# Mutating a minibinder against an Emticicia ferredoxin

The target is a ferredoxin from Emticicia: MIPQKYQACIDACADCIVACKDASTEDLKEDDIEMMARSIKLDHDCAAVCILAMQSMASDSELVKQICKLCVEVCTICAEECDKYDYMEQCKICSEACRKCAIECAKM

The starting design is an 83-residue minibinder: MSERAKRLNKYLLEMKKYATGFTDLPDFVDEGGEIDDYPESLSIAELAETMGEIANFVNNHKEFKDEAEEVMEAFIEEVRKKL

Predicted structure:
């Protein structure tokens, strides 16, 4: 049974993973991929760290606090980069999801 | 190789002796005993995957918590450099 104290954070990480994967996929369809290269990289990196955070919470890891602290940092940087492209729906959604995830990870 | 890298490699080799089942810790030493530029050679995704393996290992081997925390701090620092 997943500890109740993690549930909101796990849900936010799951939403963030989906939003980051959608954003990176949609961003690759843009004419100027080189302009968006950092955003695409950060979407990928953020999804990977959110997966790590979910795994650590699901297993009640001894290292959950360190991992969630890292997740806050990565999600914050990813959201800041996505904000540069907030005229694109997928980037706006991704930025919102990353910030919600950072807020929830900061509580752990 | 720095003293920190030597210490981290020693910790991972010690933990690897007890790793069993589905989760394996990474191999930092080749057949000749040489150590690559670890963790600097890994992408953020590779670092995150390895961190997950270490976290899972420690849940079953809590005697290694302090060593694992030091390894995790080094991985976290490397992620920060790559952001």
């Amino acid at each position: 049974m997943i500890p109740q104290k993690y549930q909101a954070c796990i849900d936010a990480c799951a939403d963030c993973i989906v939003a980051c994967k959608d954003a990176s996929t949609e961003d690759l369809k843009e004419d100027d991929i080189e302009m968006m290269a950092r955003s695409i990289k950060l979407d990928h990196d953020c999804a990977a760290v959110c997966i790590l955070a979910m795994q650590s919470m699901a297993s009640d890891s001894e290292l959950v606090k360190q991992i969630c602290k890292l997740c806050v940092e990565v999600c914050t940087i990813c959201a800041e980069e996505c904000d540069k492209y907030d005229y694109m729906e997928q980037c706006k959604i991704c930025s919102e999801a990353c910030r919600k995830c950072a807020i929830e990870c900061a509580k752990m | 190789m720095s003293e920190r890298a030597k210490r981290l490699n020693k910790y991972l080799l010690e933990m690897k002796k007890y790793a069993t089942g589905f989760t394996d810790l990474p191999d930092f030493v080749d057949e000749g005993g040489e150590i690559d530029d670890y963790p600097e050679s890994l992408s953020i995704a590779e670092l995150a995957e390895t961190m997950g393996e270490i976290a899972n290992f420690v849940n079953n081997h809590k005697e290694f918590k302090d060593e694992a925390e030091e390894v995790m701090e080094a991985f976290i620092e490397e992620v920060r450099k790559k952001l």

The site is mostly helical. Target residues A48, V49, L52, L63, I67, L70, V74 and I77 form a hydrophobic surface, bordered by polar residues including R38, K41, E62, Q66 and E73. The binder meets it mainly with helices 4 and 5. All structures and binding effects here are computed, not measured. Each variant is built on the running best and compared with it.

## A45V and K65L

What do more hydrophobic residues in helices 4 and 5 do? A45V with K65L is predicted to be advantageous and becomes the running best. Binder A45 only grazes target H44 and A48, whereas the larger valine rests against both. L65 stays against target E62 but gives up lysine's salt bridge. Closer packing may outweigh that loss, though neither mutation is tested alone.

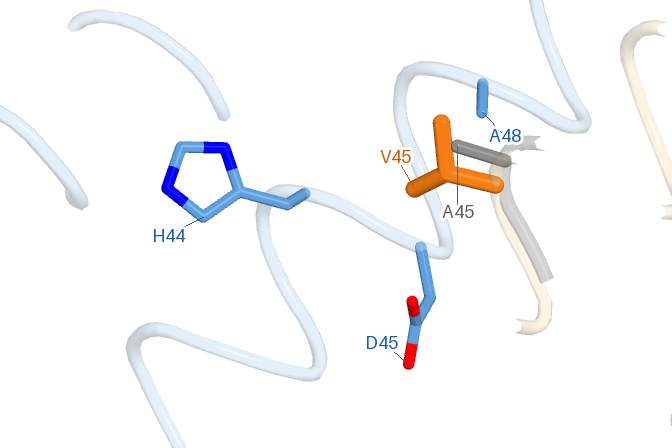
A45V beside target H44, D45 and A48, with the old side chain gray, the new one orange and target residues blue. In every panel, a dashed line is a polar contact in that particular model; a bond that most other predictions lack is treated as absent in the text.

## M72N

Can a polar amide replace methionine in helix 5? M72N is predicted to be severely damaging. Binder M72 lies against target L63 and I67, and with asparagine the binder cannot be placed reliably. A shorter, polar side chain probably covers this hydrophobic patch poorly.

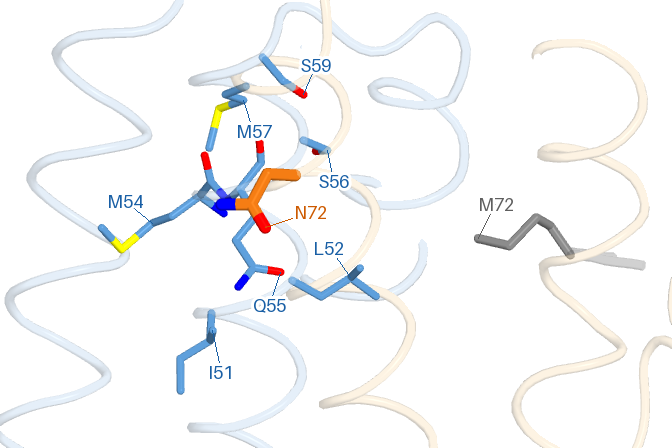
M72N, laid onto the earlier design's pose, with target residues including L52, Q55 and S59.

## P26L

Does a change in helix 2 matter? P26L outperforms the running best in silico and is carried forward. Neither residue makes a lasting target contact, although binder L65 now reaches target L63. The effect may be indirect, and the contacts do not establish its cause.

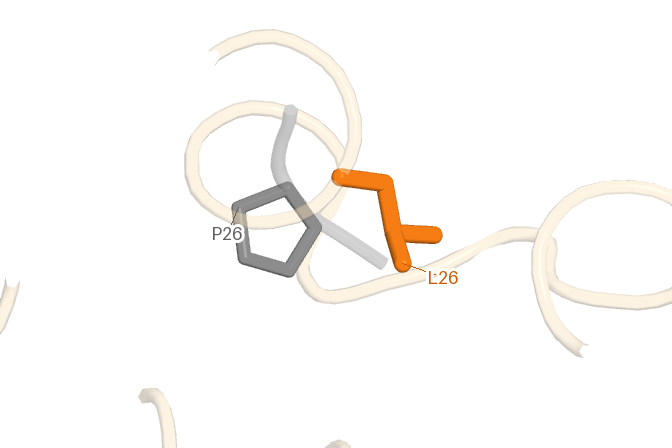
P26L, with the old binder laid onto the new pose and no target residue close enough to draw.

## L83A

How does a smaller final residue fare? L83A is predicted to be deleterious. Binder L83 covers target V74 and I77 while its backbone hydrogen-bonds to target R38. Alanine keeps only I77, probably for lack of reach. Helix 4 also trades contacts, gaining some but losing others around target A48, V49 and L52.

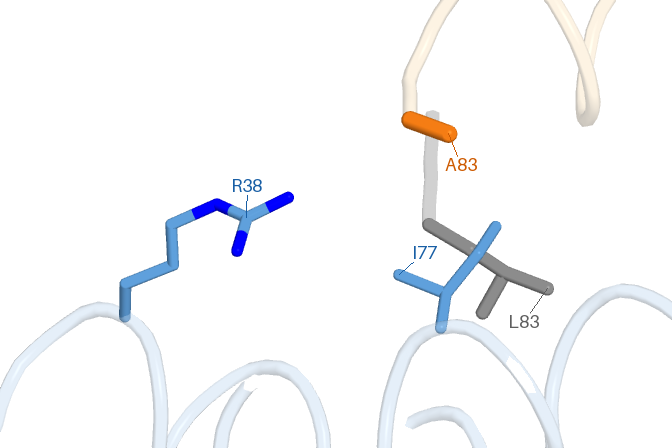
L83A near target R38 and I77, with the old binder laid onto the new pose.

## L83I

What about leucine's isomer? L83I underperforms in silico. Isoleucine meets target E73 and I77 but loses target V74 and the backbone bond to R38. Since size and hydrophobicity hardly change, side-chain shape appears to matter here.

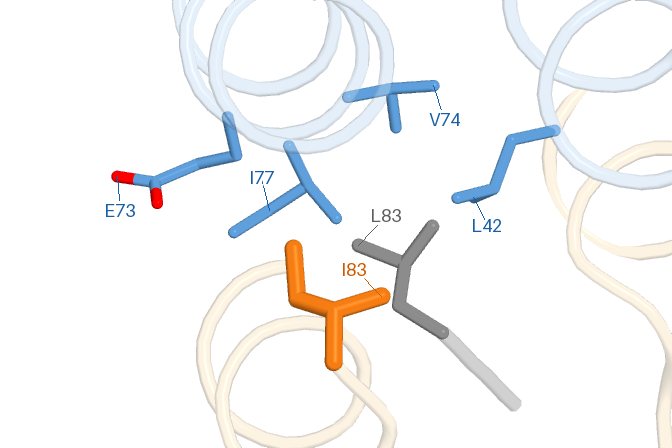
L83I with target L42, E73, V74 and I77.

## M51L, L65E, R80Q and L83F

What if packing and charge change together? This combination is predicted to be strongly deleterious, and no dependable complex emerges. R80Q removes the charge that pairs with target E73, and L65E puts an acid where it could repel target E62. M51L and L83F reshape side chains that meet target L52, V74 and I77. Any of them could contribute.

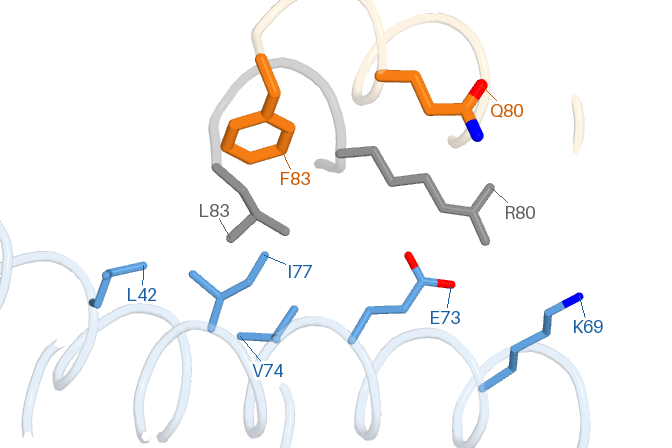
L83F and R80Q, laid onto the earlier design's pose, with target residues including E73, V74 and I77.

## K17E, A48K, L65K and E69A

How does the binder respond to redistributed charges? The variant underperforms by a wide margin in silico, with no clear binding position. Binder A48 sits against target A48, V49 and L52, where a lysine would plausibly be too long and costly to bury. That remains an inference, since binder L65 and E69 also contact target L63. Binder K17 has no stable target partner.

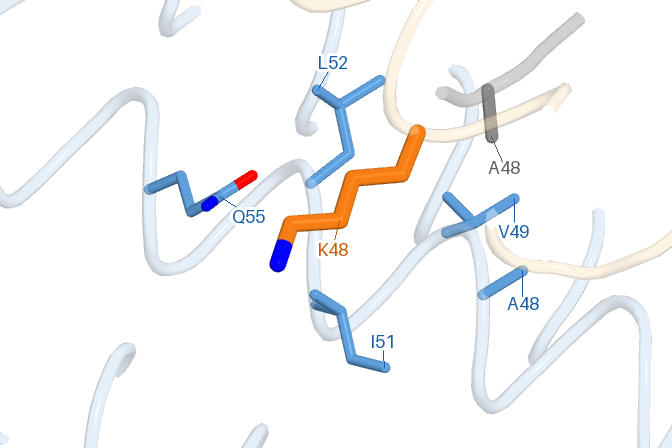
Binder A48K with target A48, V49, I51, L52 and Q55.

## P39L, A48T, L65K and M72L

What comes of mutations across helices 3, 4 and 5? Together they are predicted to be beneficial, and all enter the running best. Binder T48 keeps alanine's contacts with target A48, V49 and L52. K65 restores the salt bridge to target E62, and L72 stays on target L63 while exchanging I67 for Q66. Binder E69 and E73 gain hydrogen bonds to target Q66, while position 39 has no persistent contact before or after. The gain may come from adding polar bonds while retaining hydrophobic cover, but no single mutation can be credited.

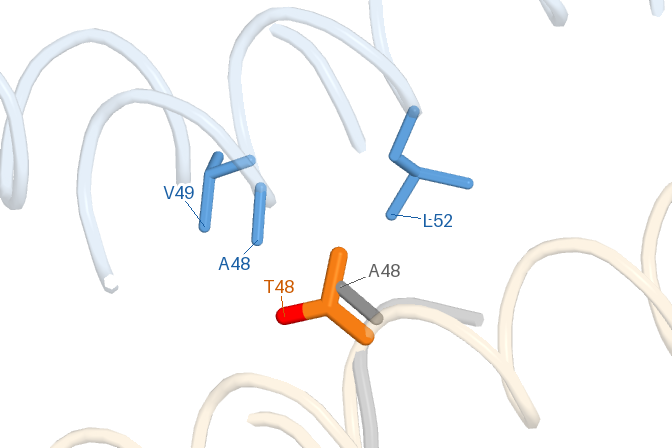
Binder A48T with target A48, V49 and L52.

## R80Y

Can an aromatic ring stand in for arginine in helix 5? R80Y is predicted to be neutral, so the running best keeps arginine. The salt bridge to target E73 gives way to tyrosine lying against target L70 and E73. The new packing may roughly repay the lost attraction.

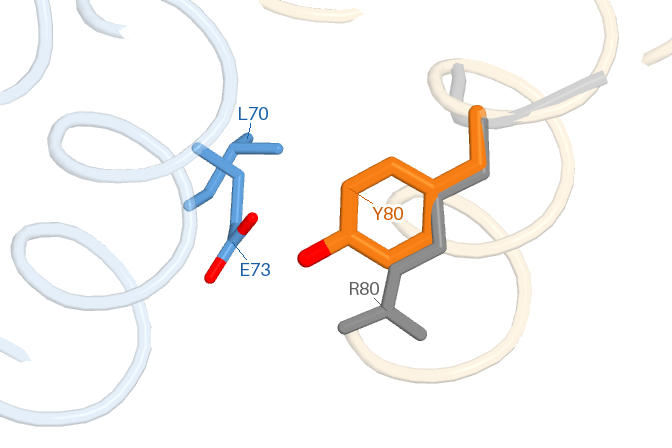
R80Y with target L70 and E73.

## T48K, M51Y, A55M and E73Y

Is there room for bulkier side chains? This set is predicted to be highly damaging and yields no trustworthy arrangement. Binder T48 and M51 normally share target L52, A55 skims target S61, L63 and I67, and binder E73 hydrogen-bonds to target Q66. Crowding or buried charge could be responsible. Lysine at 48 is again a suspect, and again it is not isolated.

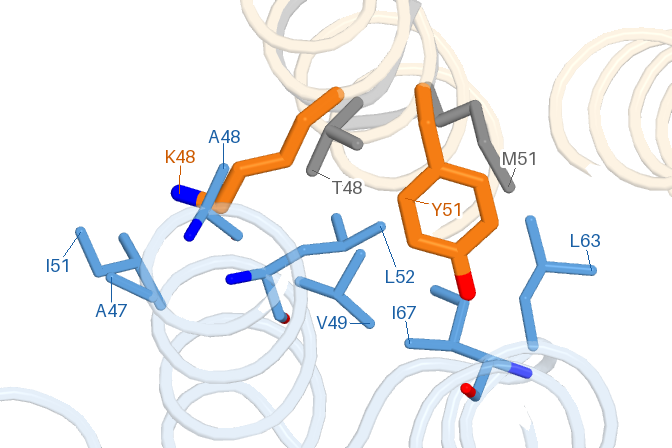
T48K and M51Y, laid onto the earlier design's pose, with target residues including A48, V49, L52 and I67.

## E69T and L72F

How do threonine and phenylalanine suit helix 5? E69T with L72F underperforms in silico. Binder T69 still hydrogen-bonds to target Q66 but leaves L63, and F72 holds target L63 while switching from Q66 to I67. Binder E73 and I76 both lose target Q66, and binder R80 nears the like-charged target K69. The pair may disturb how the helix sits.

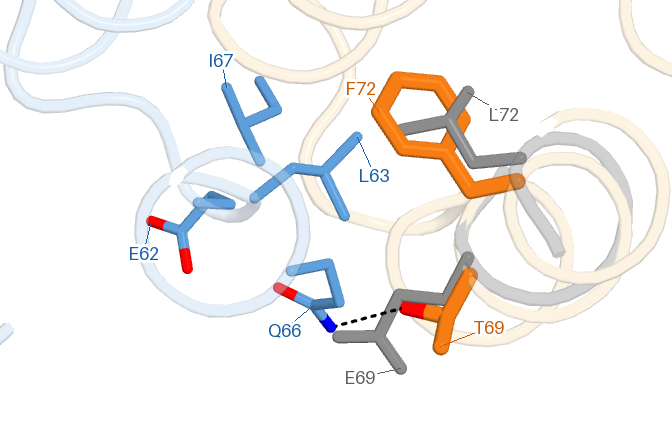
L72F and E69T with target E62, L63, Q66 and I67.

## A55E, K65R, E69A and V79I

What happens when helix 4 gains an acid and helix 5 loses one, alongside two conservative swaps? The variant is predicted to be very deleterious. R65 preserves the salt bridge to target E62 and I79 stays on target L70, but A69 retains only slight contact with target L63. E55 hydrogen-bonds to target S56, and the binder shifts, losing helix 4 contacts with target A48, E62 and L70. Accommodating glutamate in alanine's place may drive that shift.

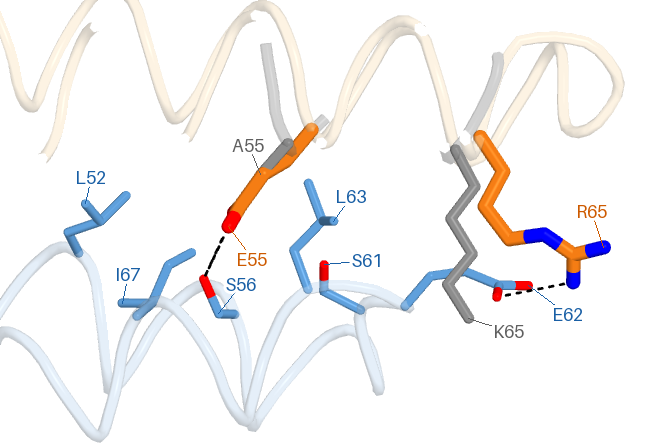
A55E and K65R with target residues including S56, S61, E62 and L63.

## K82R and L83Y

Can the binder end in arginine and tyrosine? K82R with L83Y is predicted to be tolerated, with no gain, and is not carried forward. The backbone bonds to target K41 and R38 disappear, as does contact with V74. Tyrosine keeps target I77, reaches L42 and D45, and hydrogen-bonds to D45. These additions may compensate in a way that alanine and isoleucine cannot.

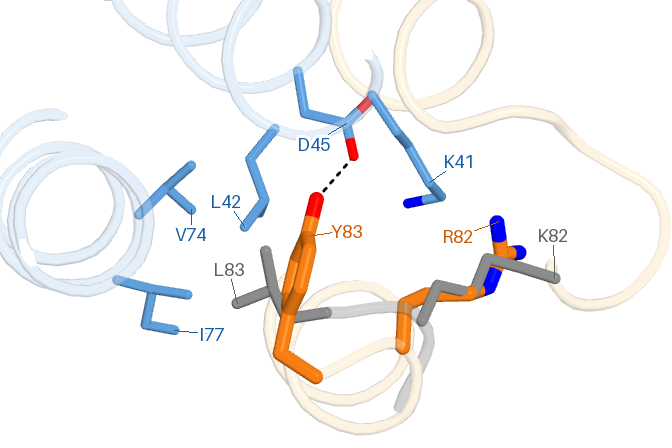
L83Y and K82R with target K41, L42, D45, V74 and I77.

## K65P

What does proline do early in helix 5? K65P is predicted to be damaging. Proline cannot form lysine's salt bridge and only brushes target E62, while binder V58 and K62 also lose their packing there. An earlier running best has leucine at 65, so proline's short reach or backbone constraint may matter beyond the lost charge.

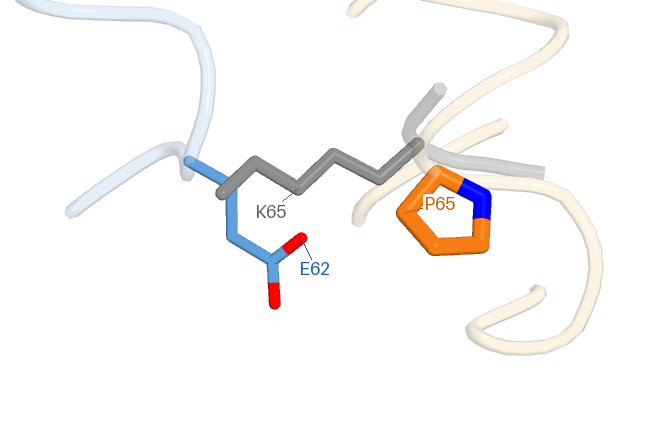
K65P with target E62.

## T48W, M51Y, A55V and K65R

Do large aromatics suit helix 4 in this combination? The variant underperforms badly in silico, leaving its placement uncertain. Rings replace binder T48 and M51 around target L52, and valine adds bulk near target L63. R65 keeps the charge suited to target E62, so crowding along helix 4 is the likelier, though unproven, cause.

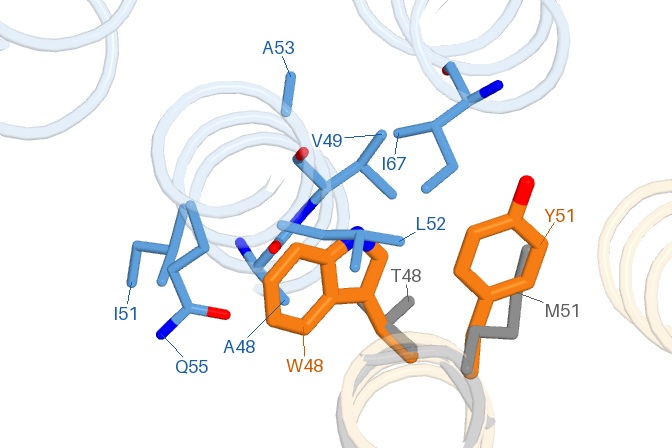
T48W and M51Y, laid onto the earlier design's pose, with target residues including A48, V49, L52 and I67.

## A55S

What does a hydroxyl add at binder position 55? A55S is predicted to be neutral, and alanine stays. Serine turns a glancing contact with target S61 into a hydrogen bond, and binder N59 gains bonds to the backbone of target S59 and E62. Binder E69, however, loses target L63. That loss and the cost of taking polar groups out of water may offset the gains.

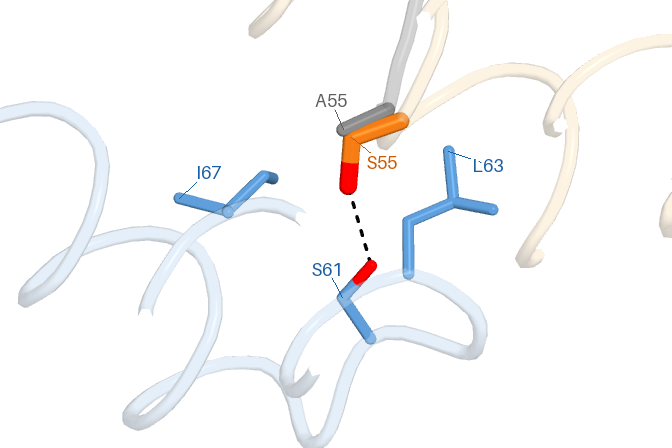
A55S with target S61, L63 and I67.

## V58G and N59T

Can the end of helix 4 be trimmed? V58G with N59T is predicted to be severely deleterious. Glycine loses valine's contacts with target E62 and L63. Threonine loses asparagine's hydrogen bond to target S59 and scarcely reaches S61. The pair probably loosens the hold on this target loop, and glycine may also destabilize the helix.

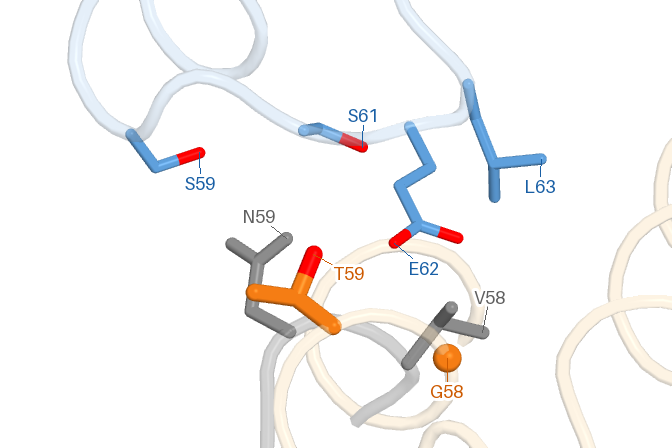
N59T and V58G with target S59, S61, E62 and L63.

## M51Q

Will a polar side chain of similar length serve at binder position 51? M51Q underperforms in silico. Methionine spans target L52 and L70, whereas glutamine keeps only L52. An amide is probably a poorer partner for these leucines than methionine's nonpolar tip.

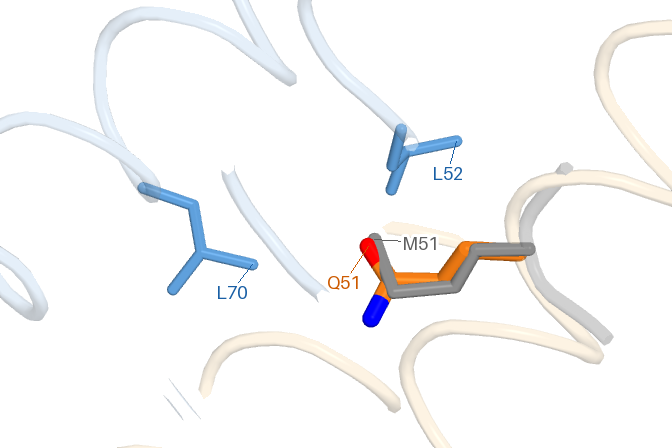
M51Q with target L52 and L70.

## The final design

The overall best carries P26L, P39L, A45V, A48T and M72L, with its original K65 restored, and it far outperforms the starting design in silico.

Its sequence is: MSERAKRLNKYLLEMKKYATGFTDLLDFVDEGGEIDDYLESLSIVELTETMGEIANFVNNHKEFKDEAEEVLEAFIEEVRKKL

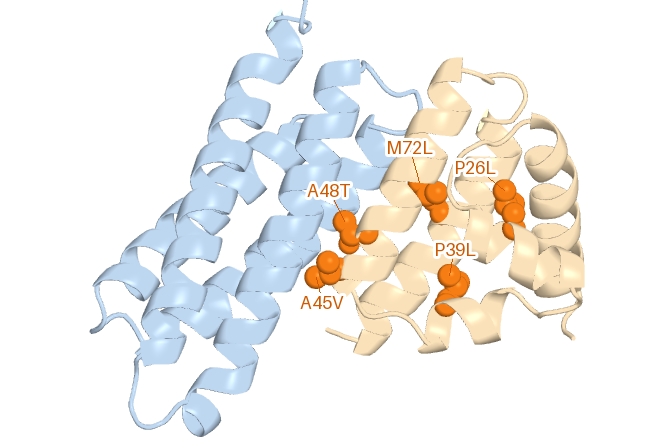
The final complex, with the target pale blue, the binder pale orange and side chains that differ from the start as orange spheres.

## What this target wants from a binder

The predictions favor modestly sized side chains over the hydrophobic center. That means alanine or threonine at binder position 48 against target A48, V49 and L52, methionine at 51 across target L52 and L70, alanine or serine at 55, and leucine or methionine at 72 on target L63. Binder V45, I76 and V79 extend this surface. At 83, leucine is preferred to alanine or isoleucine, while tyrosine is tolerated alongside K82R.

Around the rim, the favored design keeps binder V58 and N59 against target residues S59 to L63, lysines at 62 and 65 beside target E62, and hydrogen bonds to target Q66. Either arginine or tyrosine at 80 can face target E73.

The predictions argue against polar amides at binder positions 51 and 72, proline at 65, and trimming 58 and 59 together. Bulky or charged replacements at 48, 51 and 55 also look risky, although that evidence comes only from combined mutations.